Researcher: The target is VirK protein: MPRLAPAALVATLFCTCALPAWASASLNTRAQVLAALKAGDDVSLSTDLSRCTPEQGTPPSQTRGGRHIDAYRITEDGTAAFSGSHFTVANDGKPIQQFMRYQLGADGSVRFTTYMYDLPGLQQRGPMLAYQCAINQGIRFHAD

The starting nanobody, numbered sequentially along its chain, is: EVQLVESGGGLVQAGGSLRLSCVASGITISNDEVAWYRQPPGNERDWVATILDDKTYYADSVKGRFTVSRDNAKNTLYLQMNSLEPEDTATYYCWDFDWLIWGQGTLVTVSS

A model of the two together, with the target as the first chain:
């Protein structure tokens, strides 16, 4: 006669199922971020600038956002650099080009900078804004 | 026409005070995030102070000496500058983060 093993073993096996395939996985270190990018995974980031430190000459910000990482490069000093752009219309009805730069350092720091330019002349339209963030401090990465 | 126009700059002795005004036309700034920046001679434009709703923010170099405020009835942003120092010499600009526009600037010169 079975004593206790069958019920406990069945419950244990059922509880070890992996997460659903559609769930995002948090990437909590630079190594995890780079491994996901090298593997060709879909990597995204979310930004909460209230958790970053504004650089001198930049006001604090409460802006939240996010984006997919489409392309990246590793510079000679080990910085993983990636960027985005946003072609949009300002509230005055004129077209602008916004650029965002992300520089992921070897220590897990992330420098976030943004620039805006008028079109077609490419005159800078606003101040350059720069923030010192880090993985899980103002910028979070996810693999989908 | 949408514009921001600064005024109130001038020559003042160290320790003196000035009040700058930024009048908006063609837009309403009452709910906008609006800021003062300054550009010292030969230098880049630096942030000074911001107002959003009822909250104000200041660069460390001006805390306790400068006060940003807004008069919604006059559609005007103000910067009260007290205890002025020679390093406060700059062209002062207002900036609207919602409309993404600069004013023309007003020059402040602080003599020793």

Modeller: All structures and effects on binding here are computed predictions, not measurements.

Researcher: What does the first round, V34→I + L52→F, do?

Modeller: It is predicted to impair binding. Neither V34 in CDR1 nor L52 in CDR2 steadily touches VirK beforehand, and the variant has no reliable placement, so the contacts offer no explanation. We keep the starting design.

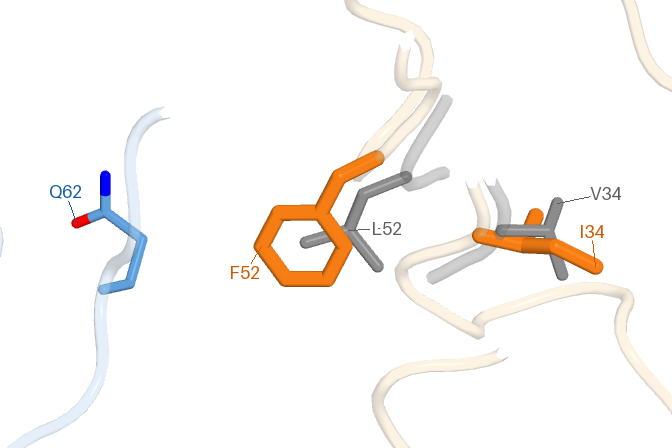
V34→I + L52→F near VirK Q62, with old side chains in gray, new ones in orange and target residues in blue. Each close-up shows one of several predicted models, with close polar atoms joined by dashes; only those that persist from model to model count as bonds in the text.

Researcher: And D98→V + L100→D, in CDR3?

Modeller: Predicted affinity is far lower, so both are dropped. The D98 backbone hydrogen-bonds to VirK N91, while L100 lies against VirK M116 and R125 and bonds to R125 through its backbone. The new pose is uncertain, but a charged aspartate probably suits the greasy methionine poorly.

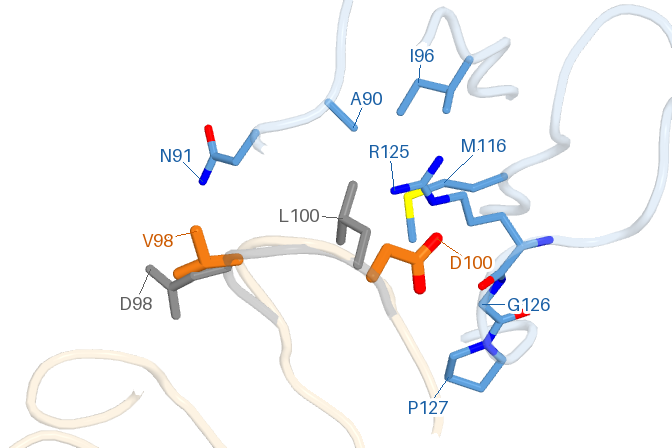
D98→V + L100→D overlaid on the earlier pose, with VirK N91, M116 and R125.

Researcher: What about Y57→L + L100→M?

Modeller: This pair is predicted to impair binding severely, leaving no dependable pose, and is set aside. Y57 in CDR2 rests on VirK P60, as aromatic rings often do on prolines. Both replacements are hydrophobic, so shape may matter as well as greasiness.

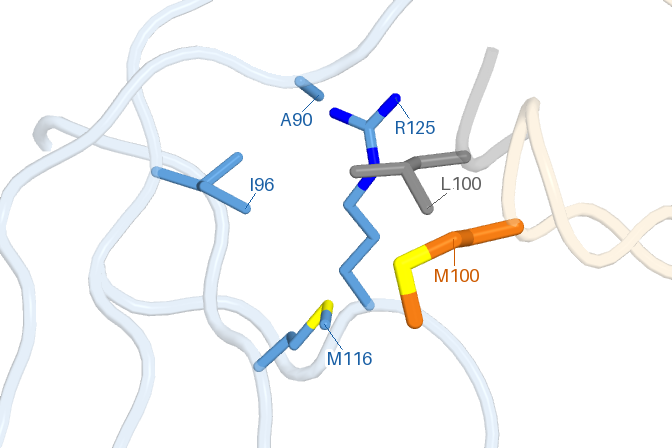
L100→M beside VirK A90, I96, M116 and R125.

Researcher: Next is W95→T + D98→Q.

Modeller: Predicted affinity falls sharply, and the starting design stays. W95 in CDR3 spans VirK M116, R125, G126 and P127. The variant cannot be placed with confidence, though threonine is presumably too small to cover that surface.

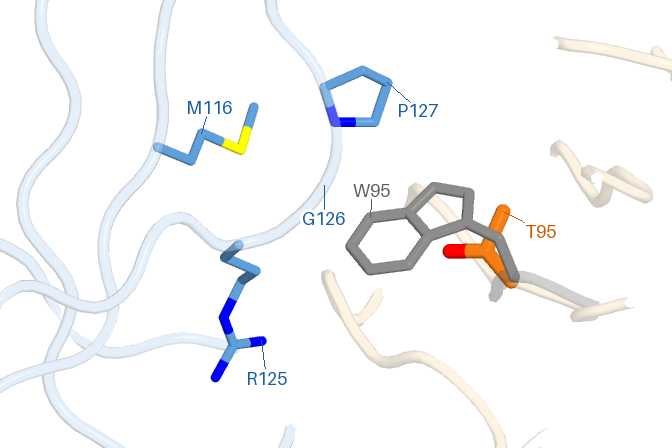
W95→T beside VirK M116, R125, G126 and P127.

Researcher: How does D53→K + F97→P fare?

Modeller: It is predicted to improve binding and becomes the working design. Position 53 in CDR2 has no stable contact with either charge. Proline at 97 gives up the phenylalanine's contacts with VirK P59 and L129, and W95 loses VirK M116. These losses do not account for the gain.

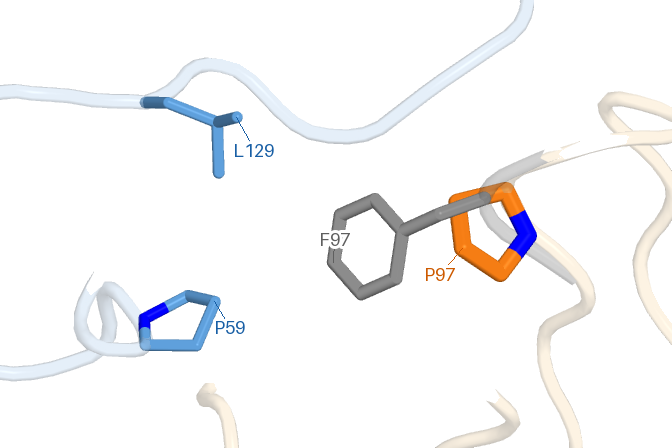
F97→P near VirK P59 and L129.

Researcher: Then D98→H + W99→F?

Modeller: Predicted affinity is lower than the working design's, so neither is kept. W99 in CDR3 touches VirK N91 and D92, and its backbone bonds to R125. With no trustworthy pose for the variant, either substitution could be responsible.

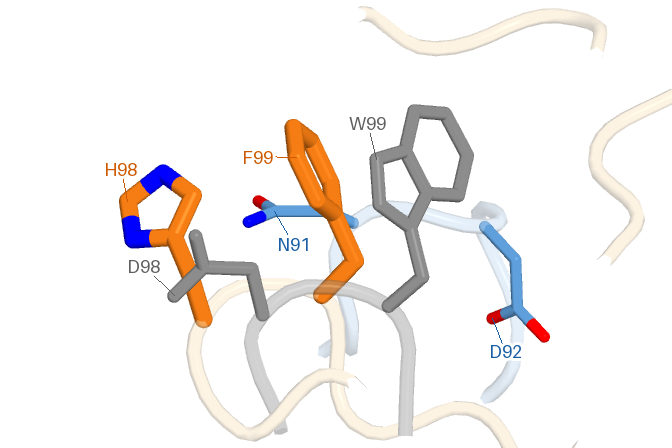
D98→H + W99→F near VirK N91 and D92.

Researcher: What happens with T50→I + W99→A?

Modeller: Predicted affinity is higher, and both join the working design. T50 in CDR2 only grazes VirK P59, whereas isoleucine sits against P59 and P60, a plausible match for their nonpolar rings. L52 also settles onto VirK P60, S61 and Q62.

A99 gives up VirK D92 and R125 but still touches N91 and forms a backbone-to-backbone hydrogen bond with it, perhaps because a small residue lets the loop approach. The bonds from D98 to VirK N91 and from framework W47 to VirK G57 disappear. The two substitutions' contributions cannot be separated.

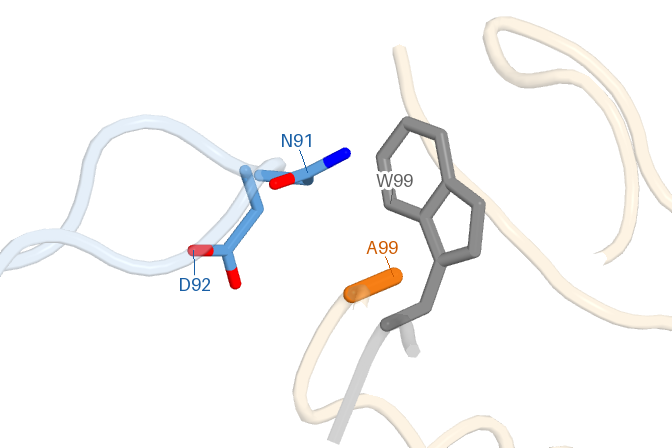
W99→A beside VirK N91 and D92.

Researcher: And K53→L + W95→L?

Modeller: They are predicted to impair binding greatly, with no credible pose, and are discarded. K53 only brushes VirK Q62, while W95 covers VirK G126 and P127. Losing the broad, flat ring is the likelier cause, as in the round with threonine.

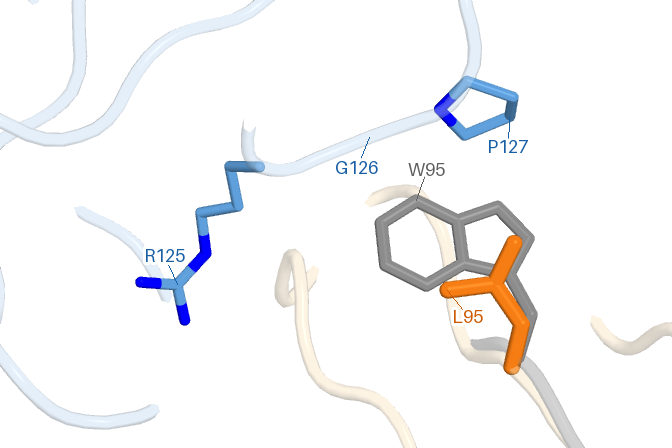
W95→L overlaid on the earlier pose, with VirK R125, G126 and P127.

Researcher: What of L52→W + D98→Y?

Modeller: Predicted affinity is much lower, so the working design stands. L52 fits along VirK P60, S61 and Q62, and D98 now hardly reaches VirK N91. The variant's placement is unresolved, but large rings may crowd these loops.

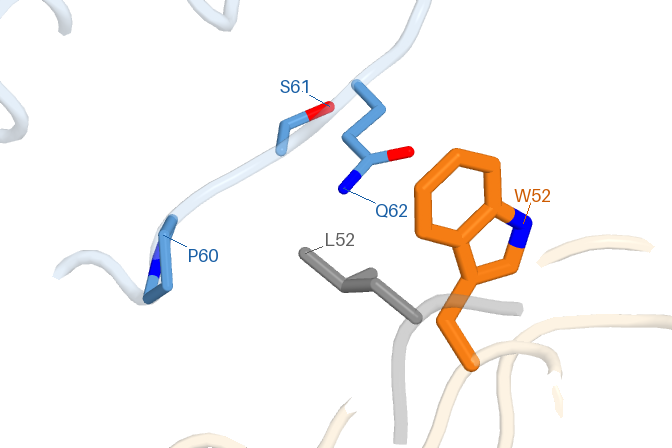
L52→W overlaid on the earlier pose, with VirK P60, S61 and Q62.

Researcher: Now I27→M + L100→F.

Modeller: That is predicted to impair binding heavily and is not carried forward. I27 in CDR1 merely skims VirK N91, but L100 nestles against A90, I96 and M116 on VirK's strands. A rigid ring may not fit there, though no reliable pose confirms it.

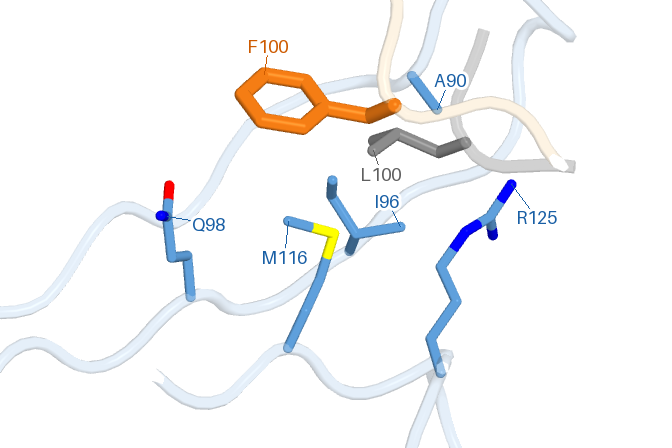
L100→F among VirK A90, I96, Q98, M116 and R125.

Researcher: How about I50→F + L52→F?

Modeller: Predicted affinity drops steeply, and both are rejected. I50 and L52 together line VirK's loop from P59 to Q62. The variant finds no convincing position, possibly because neighbouring rings are too bulky there.

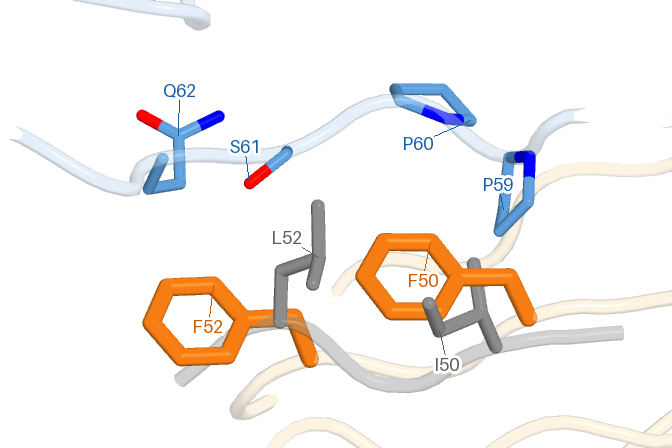
I50→F + L52→F along VirK P59, P60, S61 and Q62.

Researcher: What does I27→L + P97→F do?

Modeller: It is predicted to improve binding, giving a new working design. L27 loses the faint touch on VirK N91. Where proline had no steady partner, the restored F97 meets VirK P59, P127 and L129. That hydrophobic contact plausibly helps, and suggests the earlier gain came from K53 or depended on the surrounding residues.

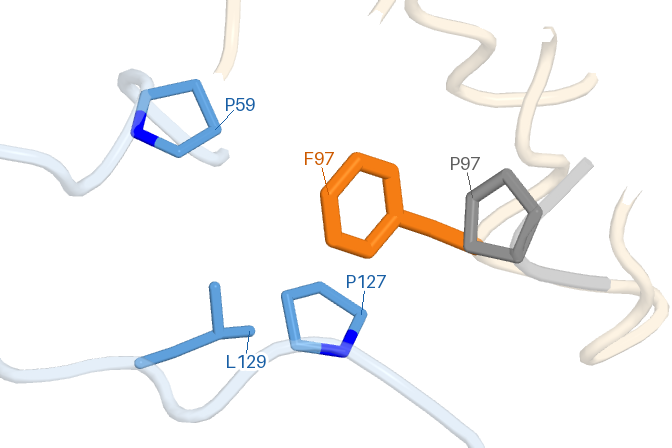
P97→F beside VirK P59, P127 and L129.

Researcher: And Y57→F + A99→W?

Modeller: Predicted affinity is lower, so Y57 and A99 remain. F57 still rests on VirK P60. W99 touches VirK N91 but lacks alanine's backbone bond to it. D98 regains its bond to N91 and framework W102 gains VirK G126, yet framework V2 loses VirK N91 and D92, and W95 loses VirK M116, which it had regained. The bulky tryptophan may shift CDR3.

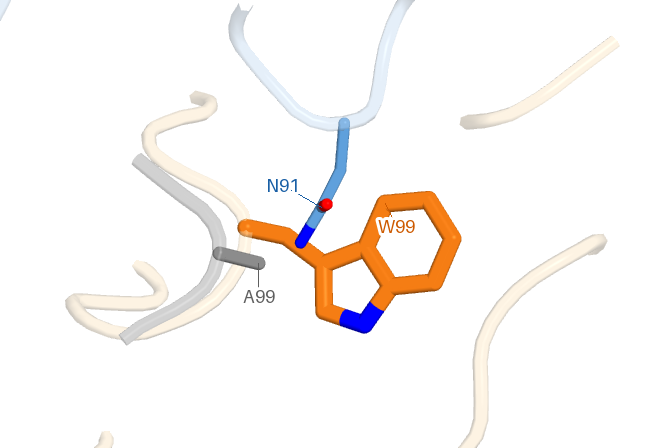
A99→W beside VirK N91.

Researcher: Next, E33→A + V34→I in CDR1?

Modeller: Predicted affinity is higher, and the working design takes both. Alanine removes E33's hydrogen bonds to VirK S61 and the Q62 backbone, position 34 still has no stable contact, and F97 loses VirK P127. The contacts leave the gain unexplained, although burying a glutamate can cost more than its bonds repay. I34 also appeared in the first round, so its own effect is unclear.

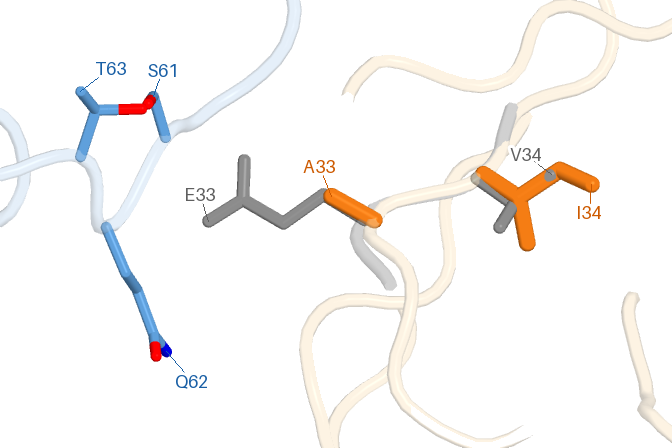
E33→A + V34→I near VirK S61, Q62 and T63.

Researcher: What about D98→S + L100→G?

Modeller: It is predicted to impair binding substantially, and neither is adopted. S98 touches VirK N91, which D98 scarcely did, and takes over the backbone bond from A99, which now bonds to VirK R125. G100 keeps its backbone bond to R125 but has no side chain for VirK A90, I96 and M116. V2 also loses VirK N91, and W95 loses VirK M116. The hydrogen bonds apparently cannot replace the hydrophobic filling.

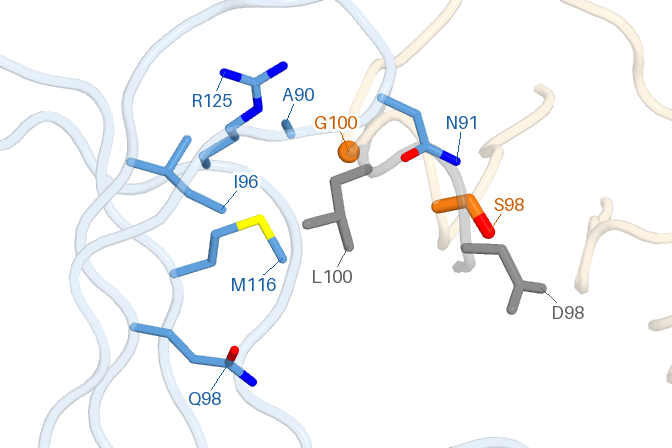
D98→S + L100→G with VirK A90, N91, I96, M116 and R125.

Researcher: And I50→Y + Y57→V?

Modeller: Predicted affinity is far lower, leaving the working design unchanged. Y50 reaches VirK P59 and P60, where I50 now touches only P59, and V57 retains P60. However, L52 loses VirK P60 and S61. The tyrosine may displace it, and valine offers less surface than the ring it replaces.

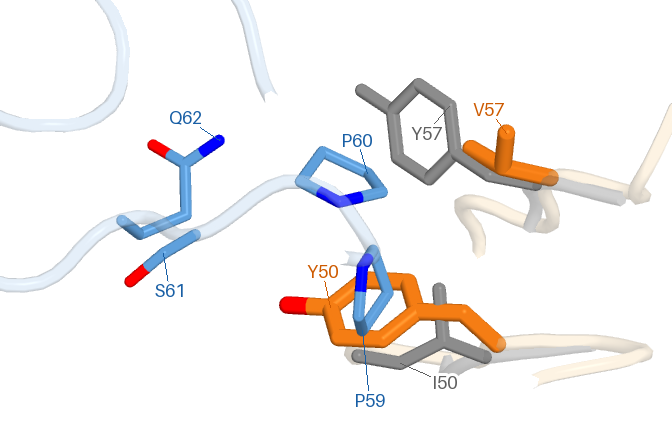
I50→Y + Y57→V along VirK P59, P60, S61 and Q62.

Researcher: Which design is best overall?

Modeller: The one carrying I27→L + E33→A + V34→I + T50→I + D53→K + W99→A. Its predicted affinity is far higher than the starting design's, and its interface is modelled with confidence.

Its sequence is: EVQLVESGGGLVQAGGSLRLSCVASGLTISNDAIAWYRQPPGNERDWVAIILKDKTYYADSVKGRFTVSRDNAKNTLYLQMNSLEPEDTATYYCWDFDALIWGQGTLVTVSS

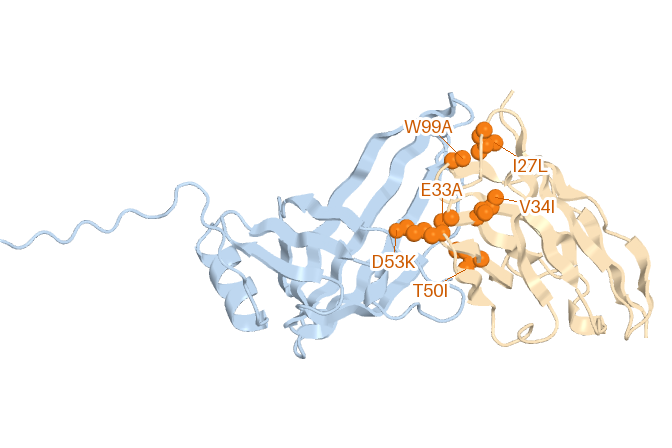
The final complex, with VirK in pale blue, the nanobody in pale orange and side chains that differ from the start as orange spheres.

Researcher: What does this target want from a binder?

Modeller: The predictions favor hydrophobic side chains of the right size, supported by backbone hydrogen bonds. VirK's loop from G57 to Q62 takes the nanobody's aromatic W47 and Y57 and its branched I50 and L52. Around VirK P127, framework Y37 and W102 join W95, which also reaches VirK M116, while F97 bridges VirK P59 and L129.

Leucine at 100 suits VirK A90, I96 and M116, and both L100 and W102 hydrogen-bond to VirK R125. A small residue at 99 allows backbone pairing with VirK N91, with the nanobody's V2 and I101 against neighbouring D92.

The predictions argue against rings at 50 or 52, smaller residues at 57 or 95, and replacing L100. No replacement for D98 appears in an improved design either. Since every round pairs substitutions, these preferences for single positions remain inferences.